# Mutations in a minibinder against a Thiomonas multidrug transporter

The target is a multidrug transporter from Thiomonas.

Target sequence: MKKQLAAVFLGTLLALGLGVRARADHDGDHDQDAKSKPQSAGIRPNASPSAPLIGATETLELSKAAQALAGLKTQLLRASSNMPETQAYATVVDLQPLIDWRGRYQDAQAQMAITQSAATAAAQTEQRLRSLYQAGHNASLQAVQAAQATLLADQARAEAAQAHARMLLDSARQQWGAVLTRWAAAPHASPFEALALRQQVLLRVTLPMGSAMDHPPARIQVAGADRGTQASALFISASPQADAYVQGPVYLYRTSAGALASGMRLVADFPKAGAPASGVLIPASSLVWHADQSWVFVQTDATHFARVRVADPVAVQGGWFVHQGLRPGQTIVTTGAQTLLSTQLLPKSGSGAGDDDDD

Starting binder: SDDDEDDEEIERKAREIVASMSKEELAKRLIPFEQDEFEKYLKEGLSPAEAWEKVFEDEDPDHLLSMKYEIYFESQQ

A model of the two together, with the target as the first chain:
């Protein structure tokens, strides 16, 4: 009775949890932007026929001559995407234990081949002698029984050699995973040779707990502590062993050896979980700061500009990635944005409709 | 991006390469214990490519992904 009521209650909480998670994505902040328009000085919105901009305040009218005097330049925004990245620590692994294991496995393979050949030969001898015995006793029963005993002994040796080789494989799989074990066990050239010859090195890359990936990246970028030169690292497998301290997923990668030595630490750049963000790229000069917020000027027609709030711009090479507040197809000011801000904030000089003298 | 291909394209190209390989070419990439399982799947009626991929899926949930990346990286010389 009580356990079934608890189970139903738990199921209800899970349903509410799913609904709350869907609502709890942090899209909710942009709903407030319409309330924070300041009292503008000097320039009255002129009821532009342009569609309202999300987060926009008053429009600024500037003749083409004034635009030229201010040196304004603009840019049409195009769709872009940004793949967020996280940094993970990588360590160059000492490969010596796997190299030593390869030697033991090669010996076990040779022993398997030797014992199988012996068992095959013993089977042929036993069959021949049994046939001769059955064909009018052209071999003695004692000779048949001796051949049968030899066959059973040789079969047992072949089975023991095979069991030993399998135990070696199972042991390496527990330590290194199936891929590295297969590479080291391969009877001919494999990617293991580049590792063994120190043309490449093996990396253990540790991610935070809960960061396991369904499809680990084929390539990542790694760099030493100086972060001067980056190198590409190629995916090998997930590691069967977790990191003792972080308790997060561990992935194995390989990269060019260069100056790297066992035990060195590197930084690896991994994509964050989730989809790439959609948005636009803007130059650094387009973003202006006012009242503890970030702003961009959008040209709404040939002589009108609106100051639009930009939330949470992401620094990228050469500027900012913006996913809220701006859309592809808008035209933004790239040069002269600070001048537009200063003009918009000047004291009101004309009509008394704004009635504040605050500036 | 410095590399032009995403991971899905790498996997697609790897699948094409595996599909073009003969049974003998695929068998050469297997260790002896993997060859026994490969022959088992061939007897069950799987194509050489399907049997080869299934050997790696059985060893580790992510092993097939790793093998696809390996095939592709080899093709890049």
């Amino acid at each position: 009775m009580k356990k079934q009521l608890a189970a139903v209650f738990l199921g209800t909480l899970l349903a509410l949890g799913l609904g709350v998670r869907a609502r709890a994505d942090h899209d909710g902040d942009h709903d407030q932007d319409a309330k924070s328009k300041p009292q503008s000085a000097g320039i009255r919105p002129n009821a532009s026929p342009s569609a309202p901009l999300i987060g926009a305040t008053e429009t600024l009218e500037l003749s083409k001559a004034a635009q030229a005097l201010a040196g304004l330049k603009t840019q049409l925004l195009r769709a872009s995407s940004n793949m967020p990245e996280t940094q993970a620590y990588a360590t160059v692994v000492d490969l010596q234990p796997l190299i030593d294991w390869r030697g033991r496995y090669q010996d076990a393979q040779a022993q398997m081949a030797i014992t199988q050949s012996a068992a095959t030969a013993a089977a042929q001898t036993e069959q021949r002698l049994r046939s001769l015995y059955q064909a009018g006793h052209n071999a003695s029963l004692q000779a048949v029984q001796a051949a049968q005993a030899t066959l059973l002994a040789d079969q047992a040796r072949a089975e023991a050699a095979q069991a030993h080789a399998r135990m070696l494989l199972d042991s390496a799989r527990q330590q290194w995973g199936a891929v590295l074990t297969r590479w080291a066990a391969a009877p001919h050239a494999s990617p293991f040779e580049a590792l063994a010859l120190r043309q490449q090195v093996l990396l253990r890359v540790t991610l935070p707990m809960g960061s396991a990936m369904d499809h680990p990246p084929a390539r990542i970028q790694v760099a030493g502590a100086d972060r001067g030169t980056q190198a590409s690292a190629l995916f090998i497998s997930a590691s069967p062993q977790a990191d003792a301290y972080v308790q997060g997923p561990v992935y194995l990668y390989r990269t060019s050896a260069g100056a790297l030595a066992s035990g060195m630490r590197l930084v690896a750049d991994f994509p964050k979980a989730g989809a790439p963000a959609s948005g636009v790229l803007i130059p650094a000069s387009s973003l202006v700061w006012h009242a503890d917020q970030s702003w961009v000027f959008v040209q709404t027609d040939a002589t009108h500009f609106a100051r639009v709030r930009v939330a949470d711009p992401v620094a990228v090479q050469g500027g900012w990635f913006v996913h809220q507040g701006l859309r592809p197809g808008q035209t933004i000011v790239t040069t002269g944005a600070q001048t537009l801000l200063s003009t918009q904030l000047l004291p009101k000089s004309g009509s008394g409709a704004g009635d504040d003298d605050d500036d | 991006s410095d590399d032009d291909e995403d991971d899905e394209e790498i996997e697609r190209k790897a699948r094409e390469i595996v599909a073009s390989m003969s049974k003998e070419e695929l068998a050469k990439r297997l260790i002896p214990f993997e060859q026994d399982e490969f022959e088992k799947y061939l007897k069950e009626g799987l194509s050489p490519a399907e049997a080869w991929e299934k050997v790696f899926e059985d060893e580790d949930p992510d092993h097939l992904l790793s093998m696809k990346y390996e095939i592709y990286f080899e093709s890049q010389q």

All structures and binding outcomes here are predicted, and none has been measured.

## Asp3→Glu

The Asp3→Glu variant's engagement with the target likely remains steady. In the binder's N-terminal loop, Asp3 forms a salt bridge with the target's Arg219. Glutamate loses it, so the pairing appears dispensable. The starting design remains the baseline.

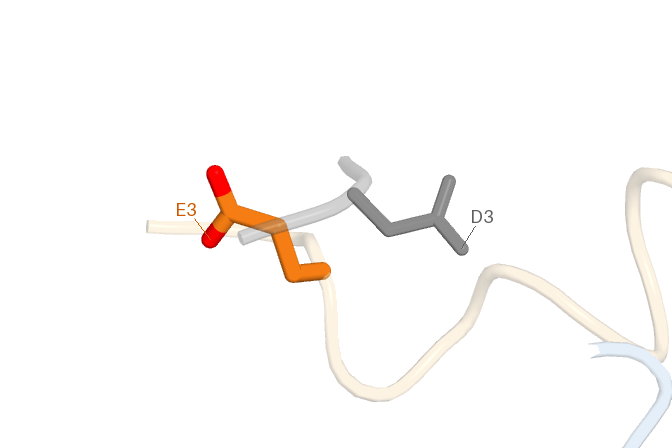
Asp3→Glu, overlaid, with the old side chain gray and the new orange; target residues, blue elsewhere, are too distant to appear. In every panel, a dashed line is a polar contact in that particular model; the text follows the consensus of the predictions, so the two can differ.

## Ser66→Phe

With Ser66→Phe, the binder likely ranks far below the baseline. Ser66, in binder helix 5, hydrogen-bonds to the backbone of the target's Ile236. Phenylalanine lacks the hydroxyl and is probably too bulky. No reliable binding arrangement emerges, and serine stays.

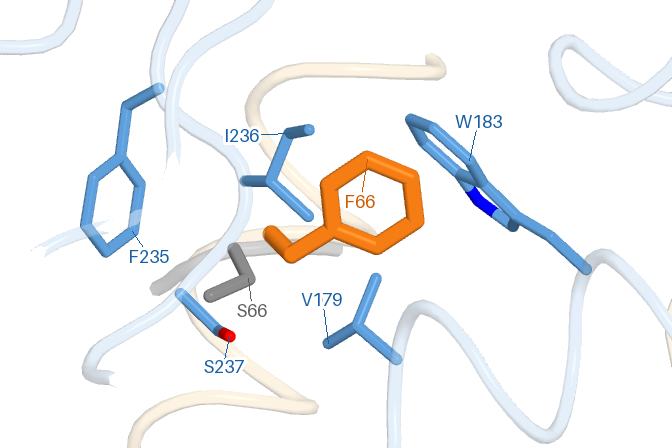
Ser66→Phe near the target's Val179, Trp183 and Ile236.

## Glu25→Gln and Arg29→Asn

Predicted binding after Glu25→Gln and Arg29→Asn is greatly improved. Position 25, in binder helix 2, stays off the interface. In the following loop, Arg29 offers only a backbone hydrogen bond to the target's Arg182. Asn29 instead rests against target Ala186 and His188 and hydrogen-bonds to the backbone of His188 and Ala189, a role suited to its short amide. Binder Glu74 also gains a salt bridge with target Arg254. Asn29 is the likelier cause, though it is not tested alone. Both mutations enter the baseline.

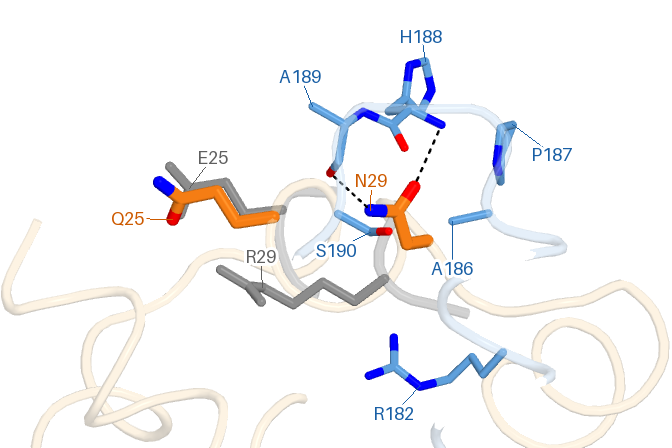
Arg29→Asn and Glu25→Gln, overlaid, with the target's Arg182, Ala186, His188 and Ala189.

## Ser66→Thr

The computed effect of Ser66→Thr on binding is strongly negative. Threonine keeps the hydrogen bond to the target's Ile236 and adds contact with its Val179, yet the binder settles differently. Taken with phenylalanine, this suggests a site with little room for anything larger than serine, which is retained.

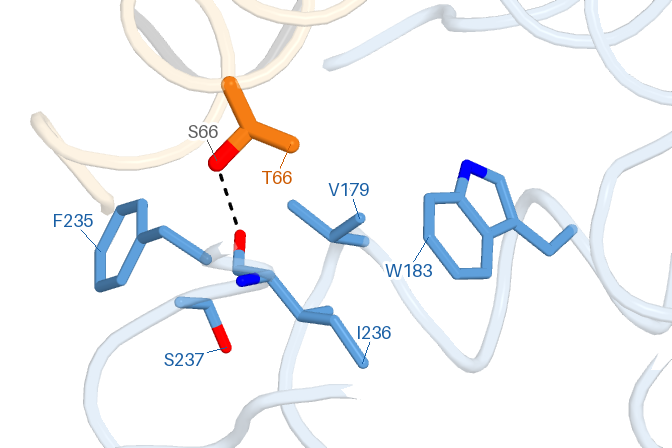
Ser66→Thr, overlaid, beside the target's Val179, Ile236 and Ser237.

## Pro32→Glu and Phe33→Ile

By the model's reckoning, the variant with Pro32→Glu and Phe33→Ile is a weaker binder than the baseline. In binder helix 3, position 32 loses a glancing contact with target Tyr105, and position 33 trades target Lys3 for Leu169. Binder Asn29 loses contacts with target Ala186 and His188, perhaps because proline helps shape the preceding loop. Neither mutation is kept.

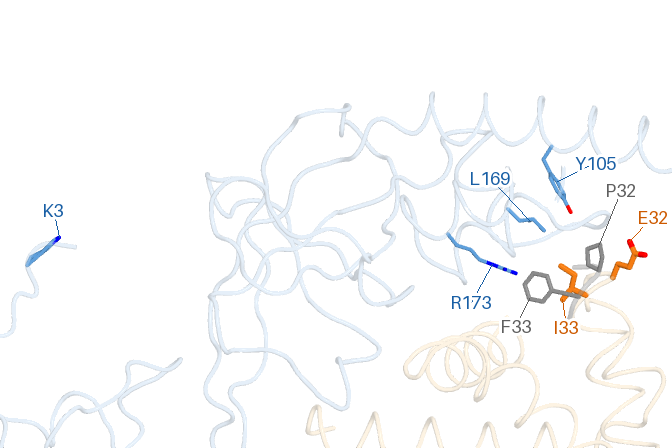
Pro32→Glu and Phe33→Ile with the target's Lys3, Tyr105 and Leu169.

## Leu65→Phe and Met67→Ile

With Leu65→Phe and Met67→Ile, both in binder helix 5, engagement likely fades. Phe65 extends leucine's contact with target His215 to Pro216 and Phe235, while branched Ile67 only grazes target Arg182, against which flexible methionine lies. Binder Glu11 and Tyr69 lose hydrogen bonds to target His215 and Pro216, respectively, which may outweigh the added packing. The baseline stands.

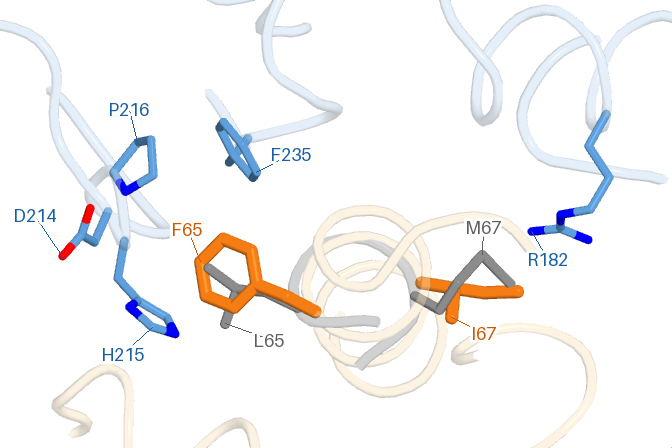
Leu65→Phe and Met67→Ile with the target's Arg182, His215, Pro216 and Phe235.

## Phe73→Tyr

With Phe73→Tyr, the binder likely ranks well below the baseline. Phe73, in binder helix 5, sits against the target's Ala218, Arg219 and Leu234, of which tyrosine keeps only Leu234. The binder moves, and its Glu74 loses the salt bridge to target Arg254. The added hydroxyl apparently fits poorly, so phenylalanine stays.

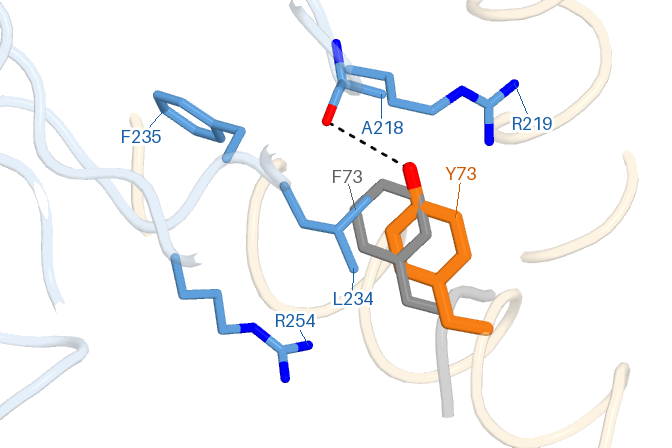
Phe73→Tyr among the target's Ala218, Arg219, Leu234 and Arg254.

## Ser1→Tyr

Predicted binding after Ser1→Tyr is essentially unchanged. The binder's first residue brushes target Ser81 as serine and target Arg219 as tyrosine. A loose terminus probably gives the ring little to grip, and the mutation is dropped.

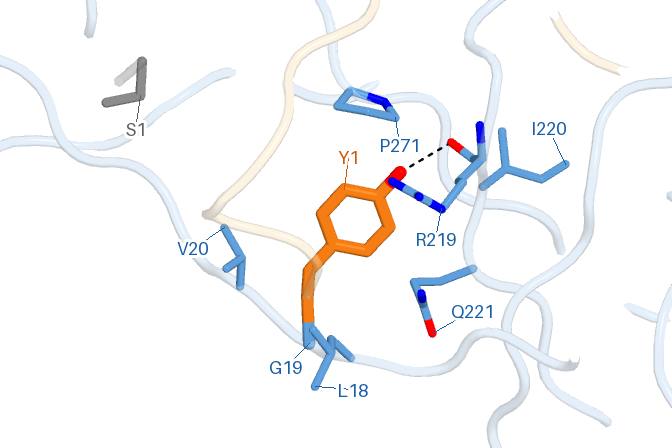
Ser1→Tyr, overlaid, near the target's Arg219, Ile220 and Gln221.

## Glu34→Val and Tyr41→Phe

The modelled effect of Glu34→Val and Tyr41→Phe, both in binder helix 3, is sharply negative. Valine loses glutamate's marginal contact with target Arg182, and position 41 makes no lasting contact in either form. Binder Lys28 and Asn29 lose contacts around target His188. Valine's poor helix propensity may contribute, but the mutated residues' own contacts explain little. Both are discarded.

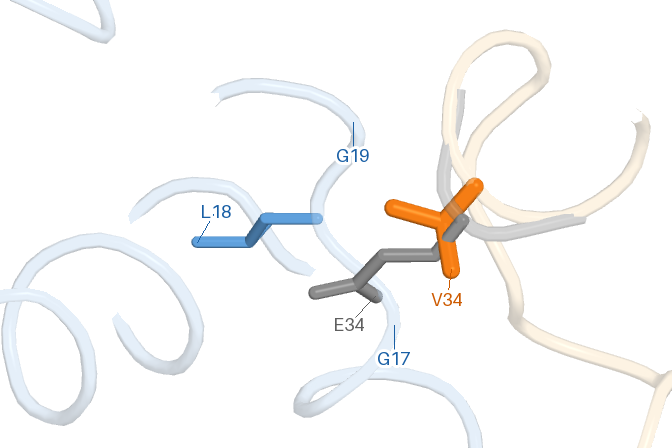
Glu34→Val, overlaid, near the target's Gly17, Leu18 and Gly19.

## Glu5→Tyr

The model rates the Glu5→Tyr variant about as good a binder as the baseline. Both side chains only skim target Arg219, again suggesting that the binder's N-terminal loop contributes little. Glutamate stays.

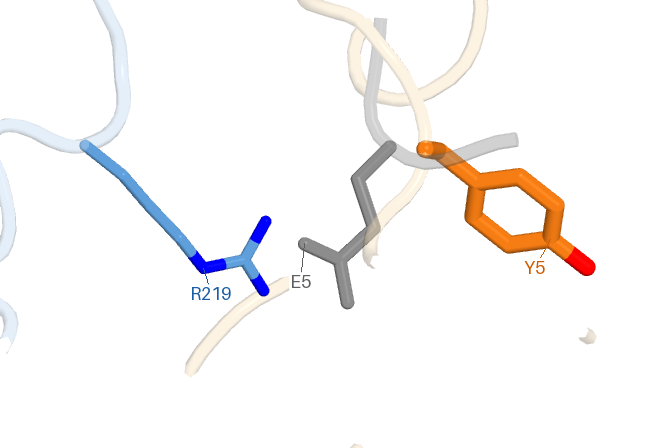
Glu5→Tyr beside the target's Arg219.

## Lys28→Pro and Asp36→Asn

With Lys28→Pro and Asp36→Asn, engagement likely weakens. The binder's loop residue Lys28 lies against target His188, whereas proline merely grazes target Pro187. Position 36, in binder helix 3, stays off the interface. Binder Asn29 loses its hydrogen bonds to the target backbone, plausibly because proline constrains the loop. Neither mutation is adopted.

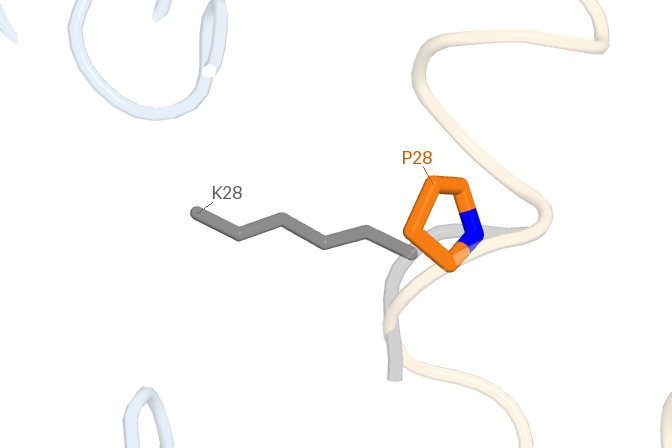
Lys28→Pro, overlaid, with no target residue near enough to draw.

## Lys28→Pro and Asp36→Pro

With Lys28→Pro and Asp36→Pro, the binder likely ranks far below the baseline. Pro28 makes only slight contact with target His188, and binder Asn29 again loses its hydrogen bonds. Pro36 does not engage the target, so the steeper decline than with Asn36 may reflect distortion of binder helix 3. The baseline is kept.

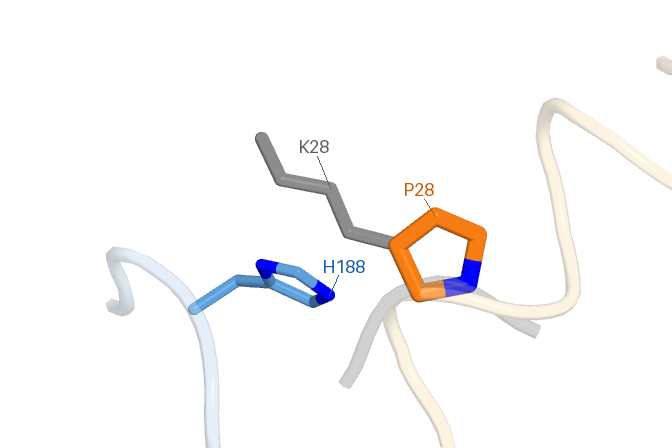
Lys28→Pro beside the target's His188.

## Asn29→Gln and Glu74→Ser

Predicted binding after Asn29→Gln and Glu74→Ser is reduced. The longer Gln29 leaves the target's His188 loop, touching target Phe9 and bonding to target Arg182 through its own backbone. Ser74, in binder helix 5, loses glutamate's contact with target Pro191 and its salt bridge with target Arg254. Either loss could be responsible, and both mutations are set aside.

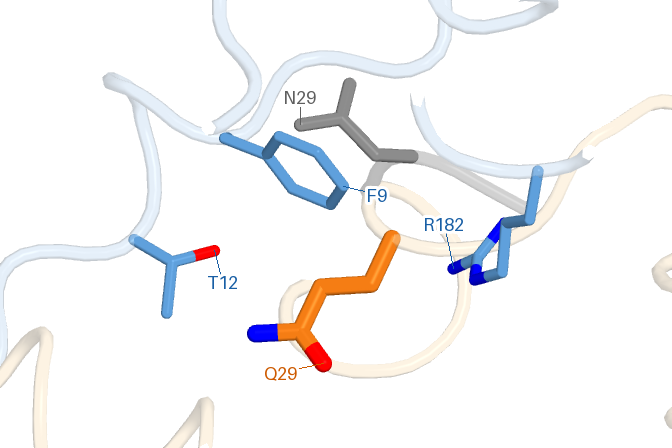
Asn29→Gln, overlaid, with the target's Phe9, Thr12 and Arg182.

## Phe56→Leu and Leu65→Pro

The computed effect of Phe56→Leu and Leu65→Pro is strongly negative. Position 56, in binder helix 4, only brushes target Arg182 in either form. Pro65 gives up leucine's contact with target His215 and may disrupt binder helix 5 beside Ser66, making it the likelier cause. Neither is retained.

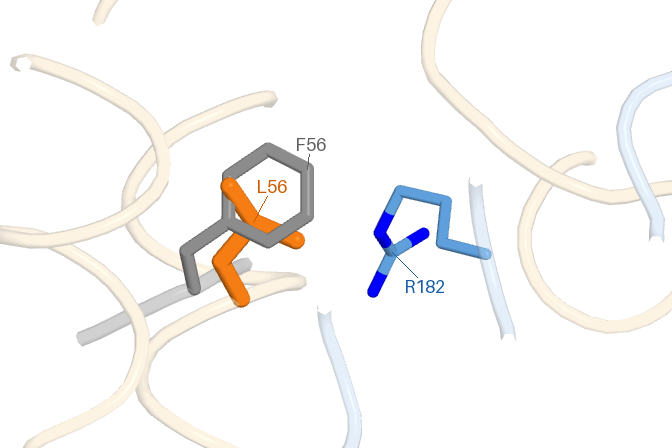
Phe56→Leu beside the target's Arg182.

## Ile31→Leu and Asp62→Leu

By the model's reckoning, the variant with Ile31→Leu and Asp62→Leu is a stronger binder than the baseline. In the binder's loop, Leu31 keeps isoleucine's contact with target Arg182 but loses target Leu169. In helix 5, Asp62 lies at the edge of target Asp214, whereas Leu62 rests on target Pro216, plausibly replacing charge repulsion with nonpolar packing. Target Arg182 exchanges its salt bridge with binder Glu70 for one with Glu34 and gains a hydrogen bond with binder His63. The credit cannot be divided, and both mutations join the baseline.

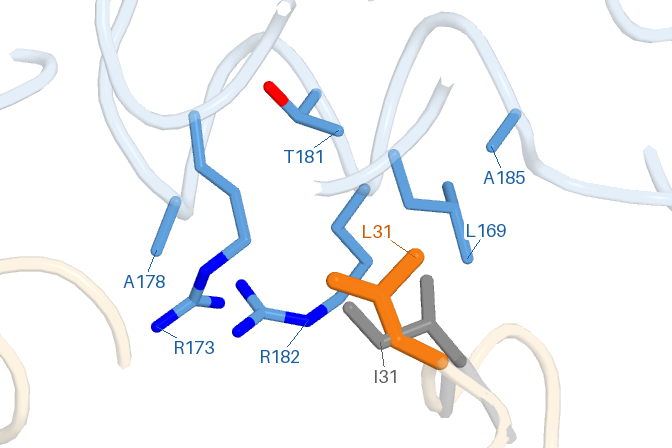
Ile31→Leu, overlaid, near the target's Leu169, Arg182 and Ala185.

## Glu16→Arg

The Glu16→Arg variant's engagement likely intensifies. Neither side chain, in binder helix 1, holds a contact with the target. The binder moves, and target Arg173 gains contact with binder Phe33 while losing its salt bridge with binder Glu59. These contacts do not clearly explain the gain, but the mutation is carried forward.

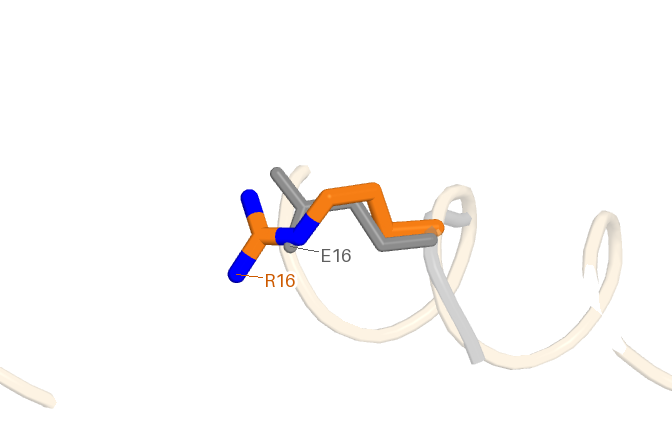
Glu16→Arg, with no target residue close enough to show.

## Asp7→Glu and Pro32→Asn

With Asp7→Glu and Pro32→Asn, the binder likely ranks far below the baseline. Asp7, in binder helix 1, lies against target Pro217 and Ala218 and hydrogen-bonds to the Ala218 backbone. The longer glutamate loses all of this. Asn32 loses proline's contact with target Leu169, and binder Lys28 and Asn29 loosen around target His188. Either mutation could be responsible, and neither is kept.

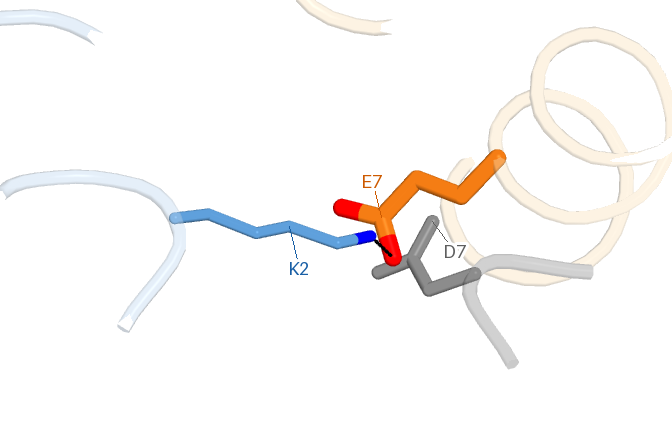
Asp7→Glu, overlaid, near the target's Lys2.

## The resulting design

The best design carries Glu16→Arg, Glu25→Gln, Arg29→Asn, Ile31→Leu and Asp62→Leu. It is predicted to bind far better than the starting design, through a confidently modelled interface.

Final binder: SDDDEDDEEIERKARRIVASMSKEQLAKNLLPFEQDEFEKYLKEGLSPAEAWEKVFEDEDPLHLLSMKYEIYFESQQ

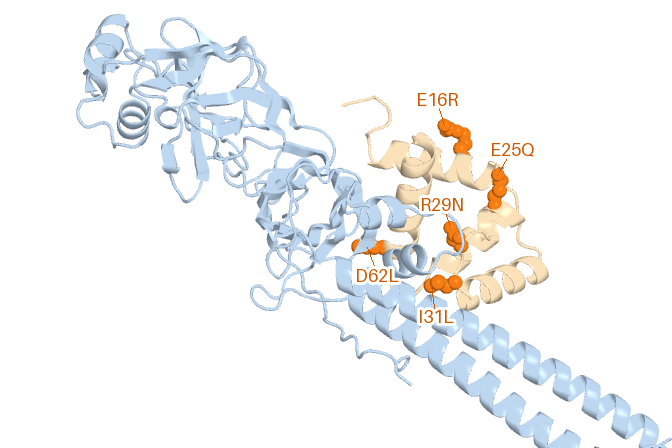
The final complex, with the target pale blue, the binder pale orange and the mutated side chains as orange spheres.

## What the target asks of a binder

The predictions favor short polar side chains where the target exposes its backbone: binder Ser66 at Ile236, Asn29 at His188 and Ala189, and Asp7 at Ala218. They also favor nonpolar packing along binder helix 5, with Leu62 on target Pro216, Leu65 on His215 and Phe73 against Ala218, Arg219 and Leu234. Binder Tyr69 combines both roles, bonding to the target's Pro216 backbone and covering Phe235.

In the final model, binder Leu31, Phe56 and Met67 surround target Arg182, with Glu34 and His63 as polar partners. Binder Glu70 hydrogen-bonds to target Trp183, and Glu74 pairs with target Arg254. Binder Lys28 and Pro32 appear worth preserving.

The predictions disfavor larger residues at binder position 66 and a ring hydroxyl at 73. On evidence from paired mutations only, they also disfavor longer side chains at 7 and 29 and proline at 28, 36 or 65. The changes tried at positions 1, 3 and 5 make little predicted difference.